Q: The target is a bacteriophage protein from Bradyrhizobium, possibly a single domain of it: MKSDIFTPGHVPISGIVRKLALAAAGTVVVPQGASVVAVYVRSKNANAVTGGIKVGTTLGGTDVLAAGAVAGSALATFFLTNGFPSAVGDRTLYIDAVTAWNSASLDIAVEYVVLV

The starting binder is a helical minibinder of 83 residues: SAEIEYFISVLIKMIASGASEEELQDLLREVRKYVKENFEKVKKQLEKNEEKYYEALREGLDSAEGKAYRILYMHILFELEDN

Backbone model:
């Protein structure tokens, strides 16, 4: 069923923010009202992060993704429930290895939907 | 393209049946190879794949078909970024 949510200038429904070749703790920003619905990872070398990756709404946090296993040279997809929309302003998401980066290099995409 | 339709059909089956991580990695390696060998064709088709991706995001968050399009589009993007 198609949603009839079009208004002048179109309300953004969904989007992607990416961080390429991430090799240490980093951040991405999602817009106000965004619920995070997936995290996609492509490993660019043979090294695996130890403990997987974590994603949080606070520094070092795990509330978006607690431990996403990513083997070296592998692809990973983490479909999420219970997004964390910000009522006020854009939201920074914090990405890090749970234990160690182990010289890994990751392309990471955070997928979000904006609820009206 | 016929190759994209093939990848989608296999992904849908894998997601619906709970295929192993090893099976998924094998398919995505095939996708990676296809994108590398057909870079310009994939670039020309990207807008159509993007349209399918956003349709899936609006209407198919929980469906195997929607998830298949989301996975495929995202990993195509990753491969195109390398070139």
């Amino acid at each position: 069923m198609k949603s009839d949510i079009f208004t002048p200038g179109h309300v953004p429904i969904s989007g992607i923010v990416r961080k390429l070749a991430l090799a240490a703790a980093g951040t991405v920003v999602v817009p106000q009202g965004a619920s995070v619905v997936a995290v996609y990872v492509r490993s660019k070398n043979a090294n695996a992060v130890t403990g997987g990756i974590k994603v949080g709404t606070t520094l070092g946090g795990t509330d978006v993704l607690a431990a996403g296993a990513v083997a070296g040279s592998a692809l990973a997809t983490f479909f999420l429930t219970n997004g964390f929309p910000s009522a006020v302003g854009d939201r920074t998401l914090y990405i890090d290895a749970v234990t160690a980066w182990n010289s890994a290099s990751l392309d990471i995409a955070v997928e979000y939907v904006v609820l009206v | 393209s016929a190759e994209i339709e093939y990848f989608i059909s296999v992904l849908i089956k894998m997601i619906a049946s709970g295929a192993s991580e090893e099976e998924l990695q094998d398919l995505l390696r095939e996708v990676r190879k296809y994108v590398k060998e057909n870079f310009e064709k994939v670039k020309k088709q990207l807008e159509k794949n993007e349209e399918k991706y956003y349709e899936a995001l609006r209407e198919g968050l929980d469906s195997a078909e929607g998830k298949a399009y989301r996975i495929l589009y995202m990993h195509i993007l990753f491969e195109l970024e390398d070139n």

Where do they meet?

A: Binder helices 2, 3 and 4 lie against target strands. That surface mixes nonpolar and aromatic residues, including I16, Y40, L75 and F79, with charged R18, R42 and E111. Nothing here is measured: the structures and all changes in binding are computed. Each variant mutates the binder and is compared with the reference, the best design so far.

Q: What does M74L/E79K do?

A: M74 rests on target I16, Y40 and A109, while E79 forms a salt bridge with target R42. The variant ranks far lower, with no reliable binding mode. Branched leucine may fit poorly, and lysine may repel R42.

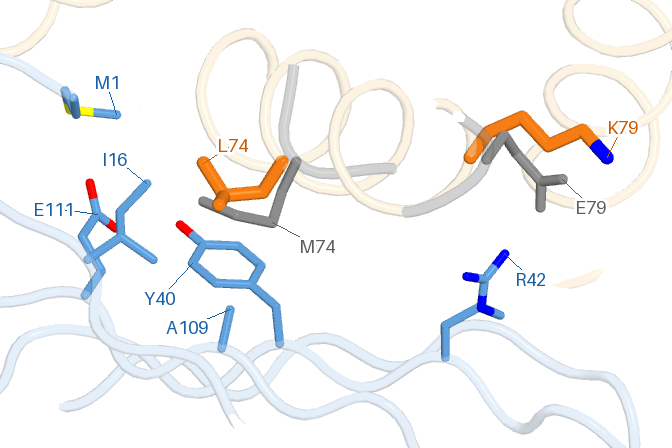
M74L/E79K near target I16, Y40, R42 and A109, with old side chains gray, new ones orange and target residues blue. Dashes in these pictures mark polar contacts in a single prediction; only those that persist from model to model count as bonds in the text.

Q: And E21P/L77F?

A: E21 grazes target L75, and L77 grazes target R18. Predicted affinity is lower. P21 meets target F78, but binder F77 finds no lasting partner, and binder Y53 and L57 lose some packing. Proline's rigidity or the added bulk could shift the helices.

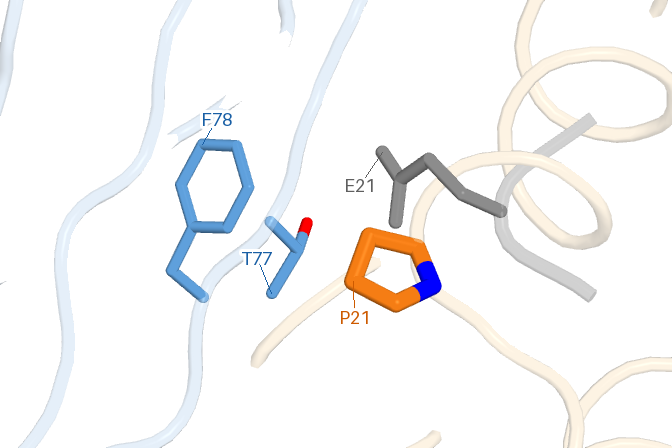
E21P near target T77 and F78, with the old binder overlaid on the new pose.

Q: How does L28V/K67I fare?

A: L28 leans on target L75, and K67 on target F79. The pair is predicted to impair binding severely, leaving the pose uncertain. Both replacements are shorter and beta-branched, which may cost reach and helix stability.

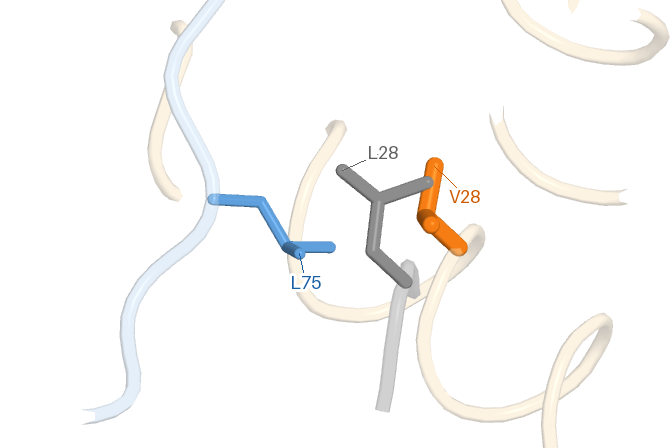
L28V beside target L75.

Q: What about R58K/E59N/K67R?

A: R58 touches target I13, loop residue E59 has no steady partner, and K67 lies on target F79. This variant is inferior by the score. R67 still meets F79, but K58 lets go and binder Y53 and L57 lose some packing, so helix 3 may sit less snugly.

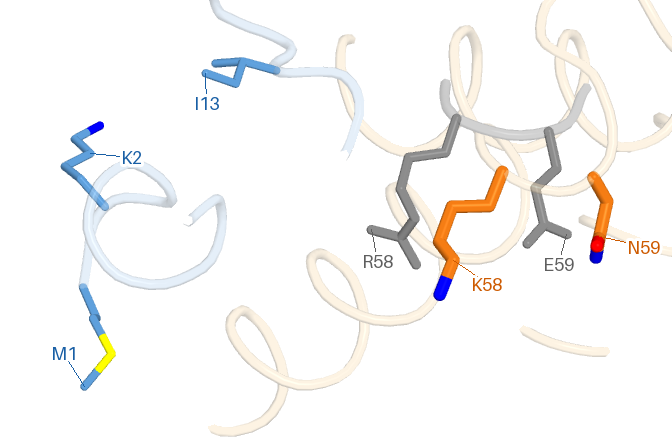
R58K/E59N near target M1, K2 and I13.

Q: What happens with L57F/M74I?

A: L57 contacts target S14, E111 and V113, and M74 spans target I16, Y40 and A109. The variant ranks much lower. F57 keeps the same partners, but I74 misses A109 and binder Y53 loses packing. Shape probably matters here beyond hydrophobicity.

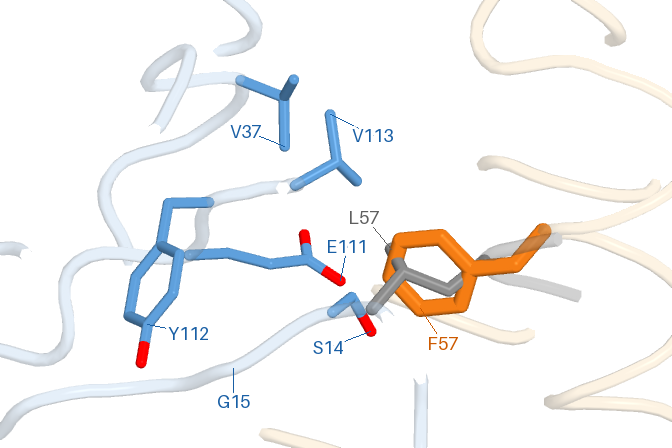
L57F among target S14, E111 and V113.

Q: And Q25N/Y53R?

A: Q25 hydrogen-bonds to the backbone of target L75. Y53 sits against target I16 and E111, hydrogen-bonding to the latter. The pair is predicted to improve binding and becomes the reference. N25 keeps the backbone bond and nestles against target A74 and L75. R53 retains I16, bonds to target S14 and forms a salt bridge with E111. Charge pairing is a plausible gain, though either mutation could contribute.

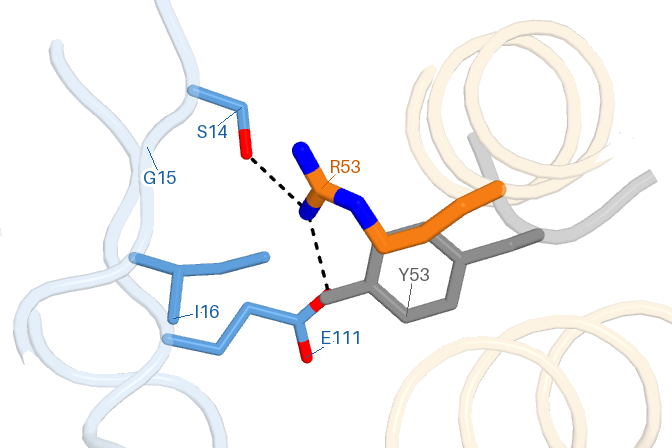
Y53R with target S14, I16 and E111.

Q: What does R58S/L77F do?

A: In the reference, R58 brushes target F6 and L77 rests on target R18. Predicted affinity is far lower. S58 only skims target V11 and P12, binder F77 hardly reaches R18, and binder R53 and Y73 leave target I16. Both variants containing L77F suffer, suggesting an awkward ring, but it never appears alone.

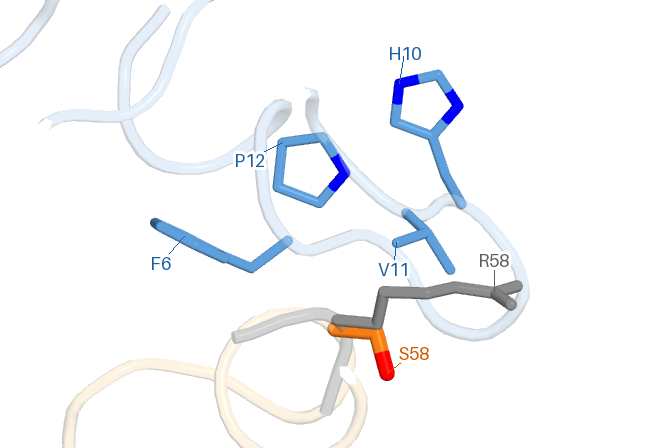
R58S near target F6, V11 and P12.

Q: How about N25F/L28I/E81L?

A: N25 and L28 hold target L75, and E81 pairs with target R18. The set is predicted to be very harmful, and no dependable pose emerges. Nonpolar side chains can make neither N25's hydrogen bond nor E81's salt bridge, which may explain it.

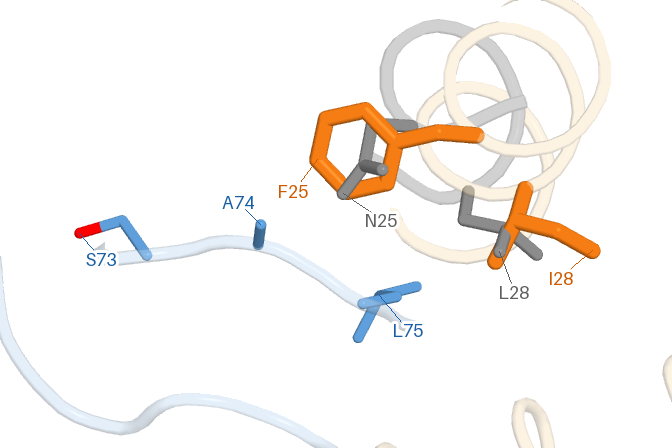
N25F/L28I near target S73, A74 and L75.

Q: And S17A/Y54E?

A: S17, in helix 1, has no stable target contact. Y54 lies on target P12 and S14 and bonds to the P12 backbone. The variant ranks higher and is carried forward. A17 stays off the target and E54 merely brushes S14, so contacts do not explain the gain. Alanine may stabilize its helix.

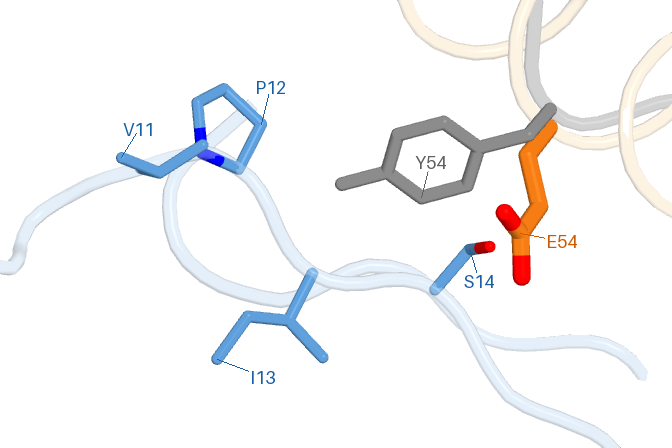
Y54E near target P12 and S14.

Q: What comes of N25S/E79H/D82E?

A: N25 packs against and bonds to target L75. E79 pairs with target R42, and D82 with both R42 and K44. Together they are predicted to impair binding. S25 keeps only the hydrogen bond, H79 scarcely reaches R42, and E82 holds R42 but loses K44. Shorter aspartate may be better placed between those two charges.

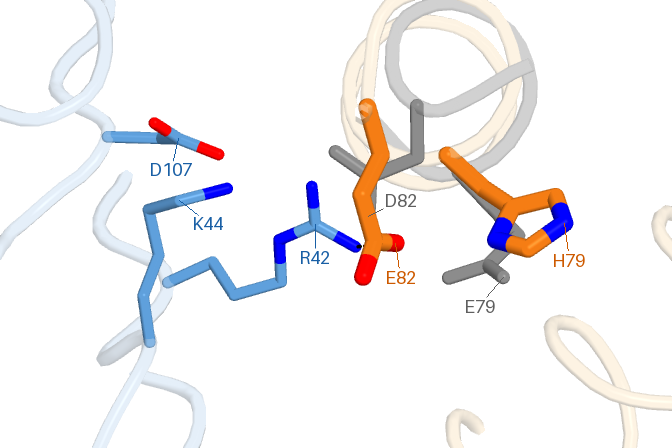
D82E/E79H with target R42, K44 and D107.

Q: What about R53M/L57I/F78W?

A: R53 holds target I16 and E111, and L57 touches target E111 and V113. Binder F78 nests among target Y40, V41, R42 and D107 to A109, with a backbone hydrogen bond to R42. The variant is far inferior by the score. The pose shifts, M53 and I57 disengage, and W78 keeps its neighbors but not that bond. Losing helix 3's grip is a likely cause.

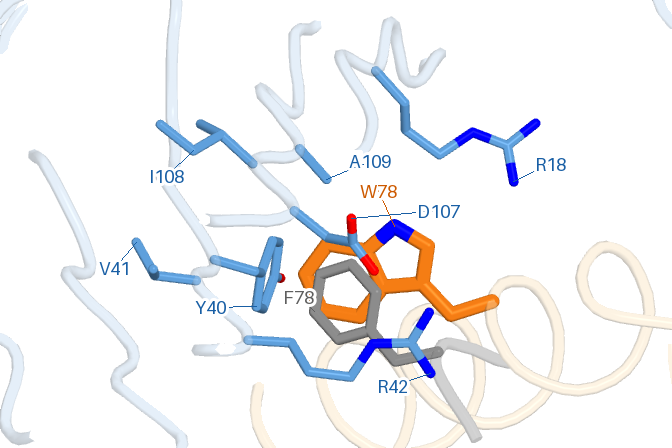
F78W among target Y40, R42, D107 and A109.

Q: And L57Y/E79D/E81Y?

A: L57 rests on target E111 and V113, while E79 and E81 pair with target R42 and R18. Predicted affinity is much lower. Y57 bonds to E111, D79 keeps its bridge, and Y81 trades a bridge for a hydrogen bond. Binder R53 slips off target I16, hinting at crowding by Y57.

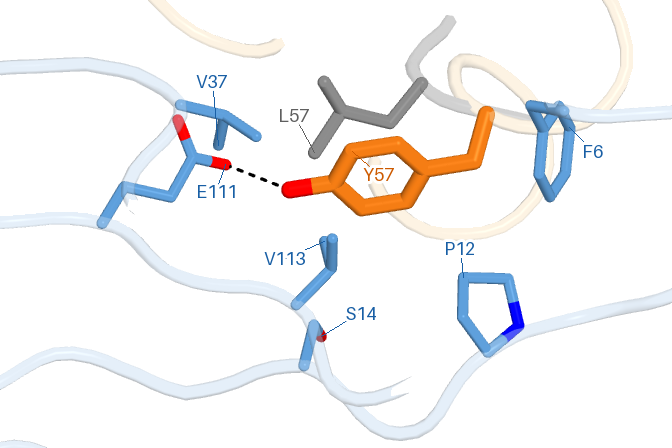
L57Y among target F6, S14, E111 and V113.

Q: How does R53V/E79S compare?

A: R53 engages target I16 and E111, and E79 engages target R42. It ranks far lower. The binder shifts, V53 loses both partners, and S79 just grazes R42. Valine presumably lacks the length and charge this spot favors.

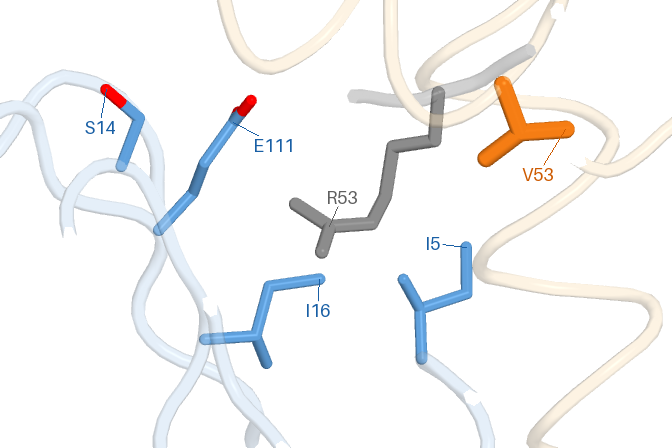
R53V near target S14, I16 and E111.

Q: What does L61R/H75F/E79V do?

A: Loop residue L61 touches target V37, binder H75 touches target L75, and E79 bridges to target R42. The trio is predicted to be helpful and becomes the reference. F75 lies against both R42 and L75, and binder M74 and F78 add contacts with target A109 and L75, respectively. R61 and V79 make only glancing contact. Better nonpolar packing may outweigh the lost salt bridge and F78's lost backbone bond, though no mutation is isolated.

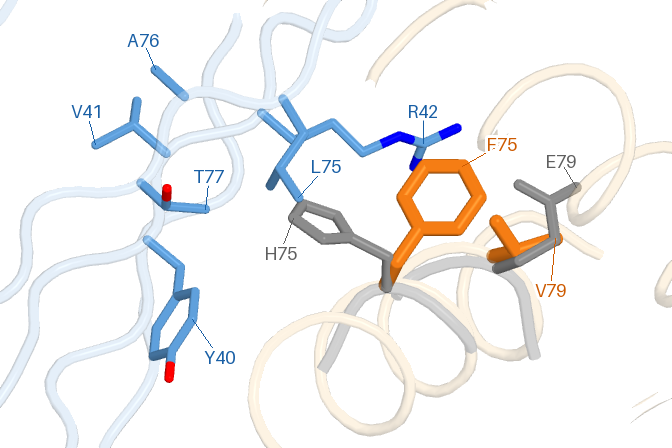
H75F/E79V near target Y40, R42 and L75.

Q: And E21R/K67E?

A: E21 now sits on target A76, and K67 on target F79. These charge reversals are predicted to impair binding greatly, and the pose becomes unreliable. A long, positive side chain may suit F79's ring better than glutamate does.

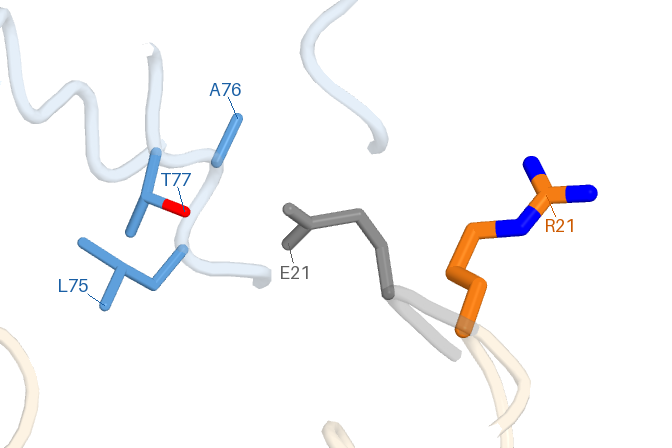
E21R near target L75, A76 and T77, overlaid on the reference pose.

Q: What about R70Y/F75Q?

A: R70 bonds to the backbone of target V37, lies on target F79 and pairs with target E111. Binder F75 covers target R42 and L75. The variant is much inferior by the score, with no trustworthy pose. Tyrosine cannot supply the salt bridge, and glutamine probably covers the patch less well.

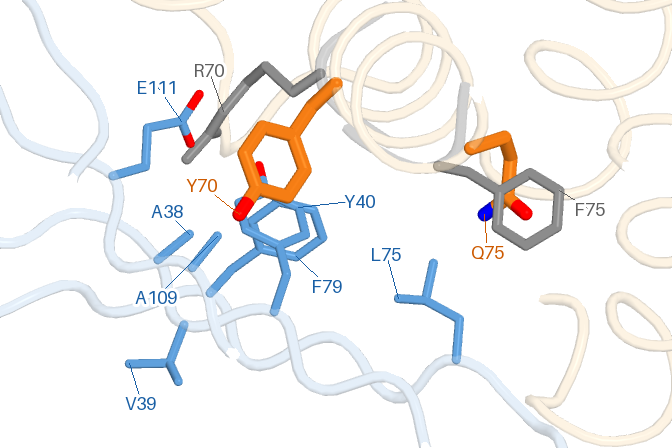
R70Y/F75Q near target Y40, L75, F79 and E111, overlaid on the reference pose.

Q: And I71W/F78A?

A: I71 contacts target T77 and F79. Binder F78 fills a site formed by target L20, Y40, R42, L75 and D107 to A109. Predicted affinity is far lower, and the placement is uncertain. Alanine would likely leave a cavity, while tryptophan may clash.

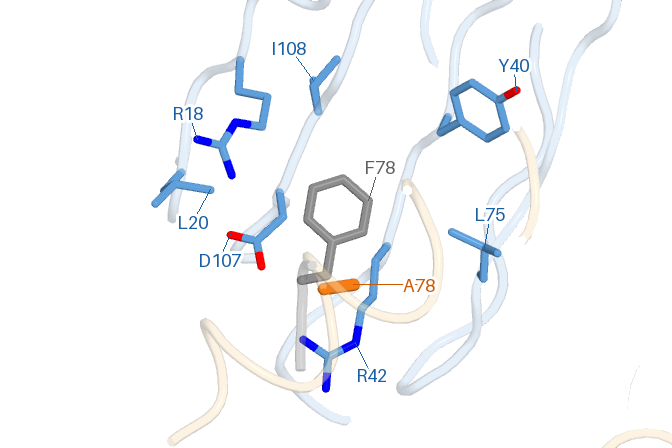
F78A among target L20, Y40, R42 and D107, overlaid on the reference pose.

Q: Which design is best overall?

A: The one combining Q25N/Y53R, S17A/Y54E and L61R/H75F/E79V. It ranks far higher than the start, with a confidently predicted interface in which binder E54 pairs with target K2. Its sequence is: SAEIEYFISVLIKMIAAGASEEELNDLLREVRKYVKENFEKVKKQLEKNEEKREEALREGRDSAEGKAYRILYMFILFVLEDN

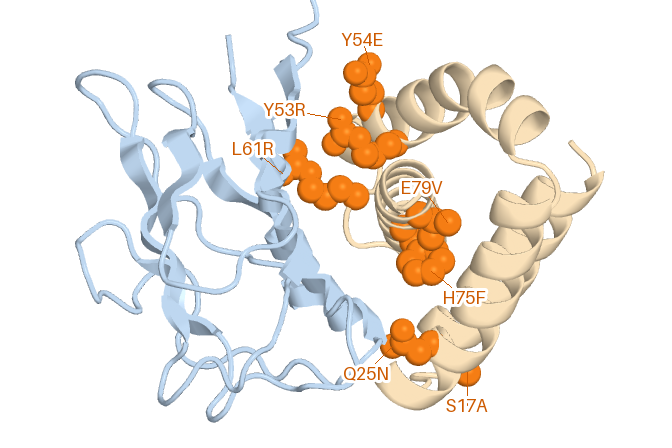
The final complex, with the target pale blue, the binder pale orange and side chains that differ from the start as orange spheres.

Q: What does this target want from a binder?

A: The predictions favor a nonpolar center on helix 4: flexible M74 over target I16, Y40 and A109, I71 against target T77 and F79, and phenylalanines at binder positions 75 and 78 near target R42 and L75. Around it they favor complementary charges, with R53 and R70 at target E111, E81 at target R18, and D82 between target R42 and K44. The salt bridge from binder position 79 appears dispensable. At the edges, they favor N25 bonding to the backbone of target L75, leucines at binder positions 28 and 57, and K67 on target F79.

They disfavor aromatic rings at binder positions 57 and 77, beta-branched replacements at 28, 57 and 74, nonpolar residues in place of R53, and shrinking the binder's F78. Because mutations always come in groups, each preference remains an inference.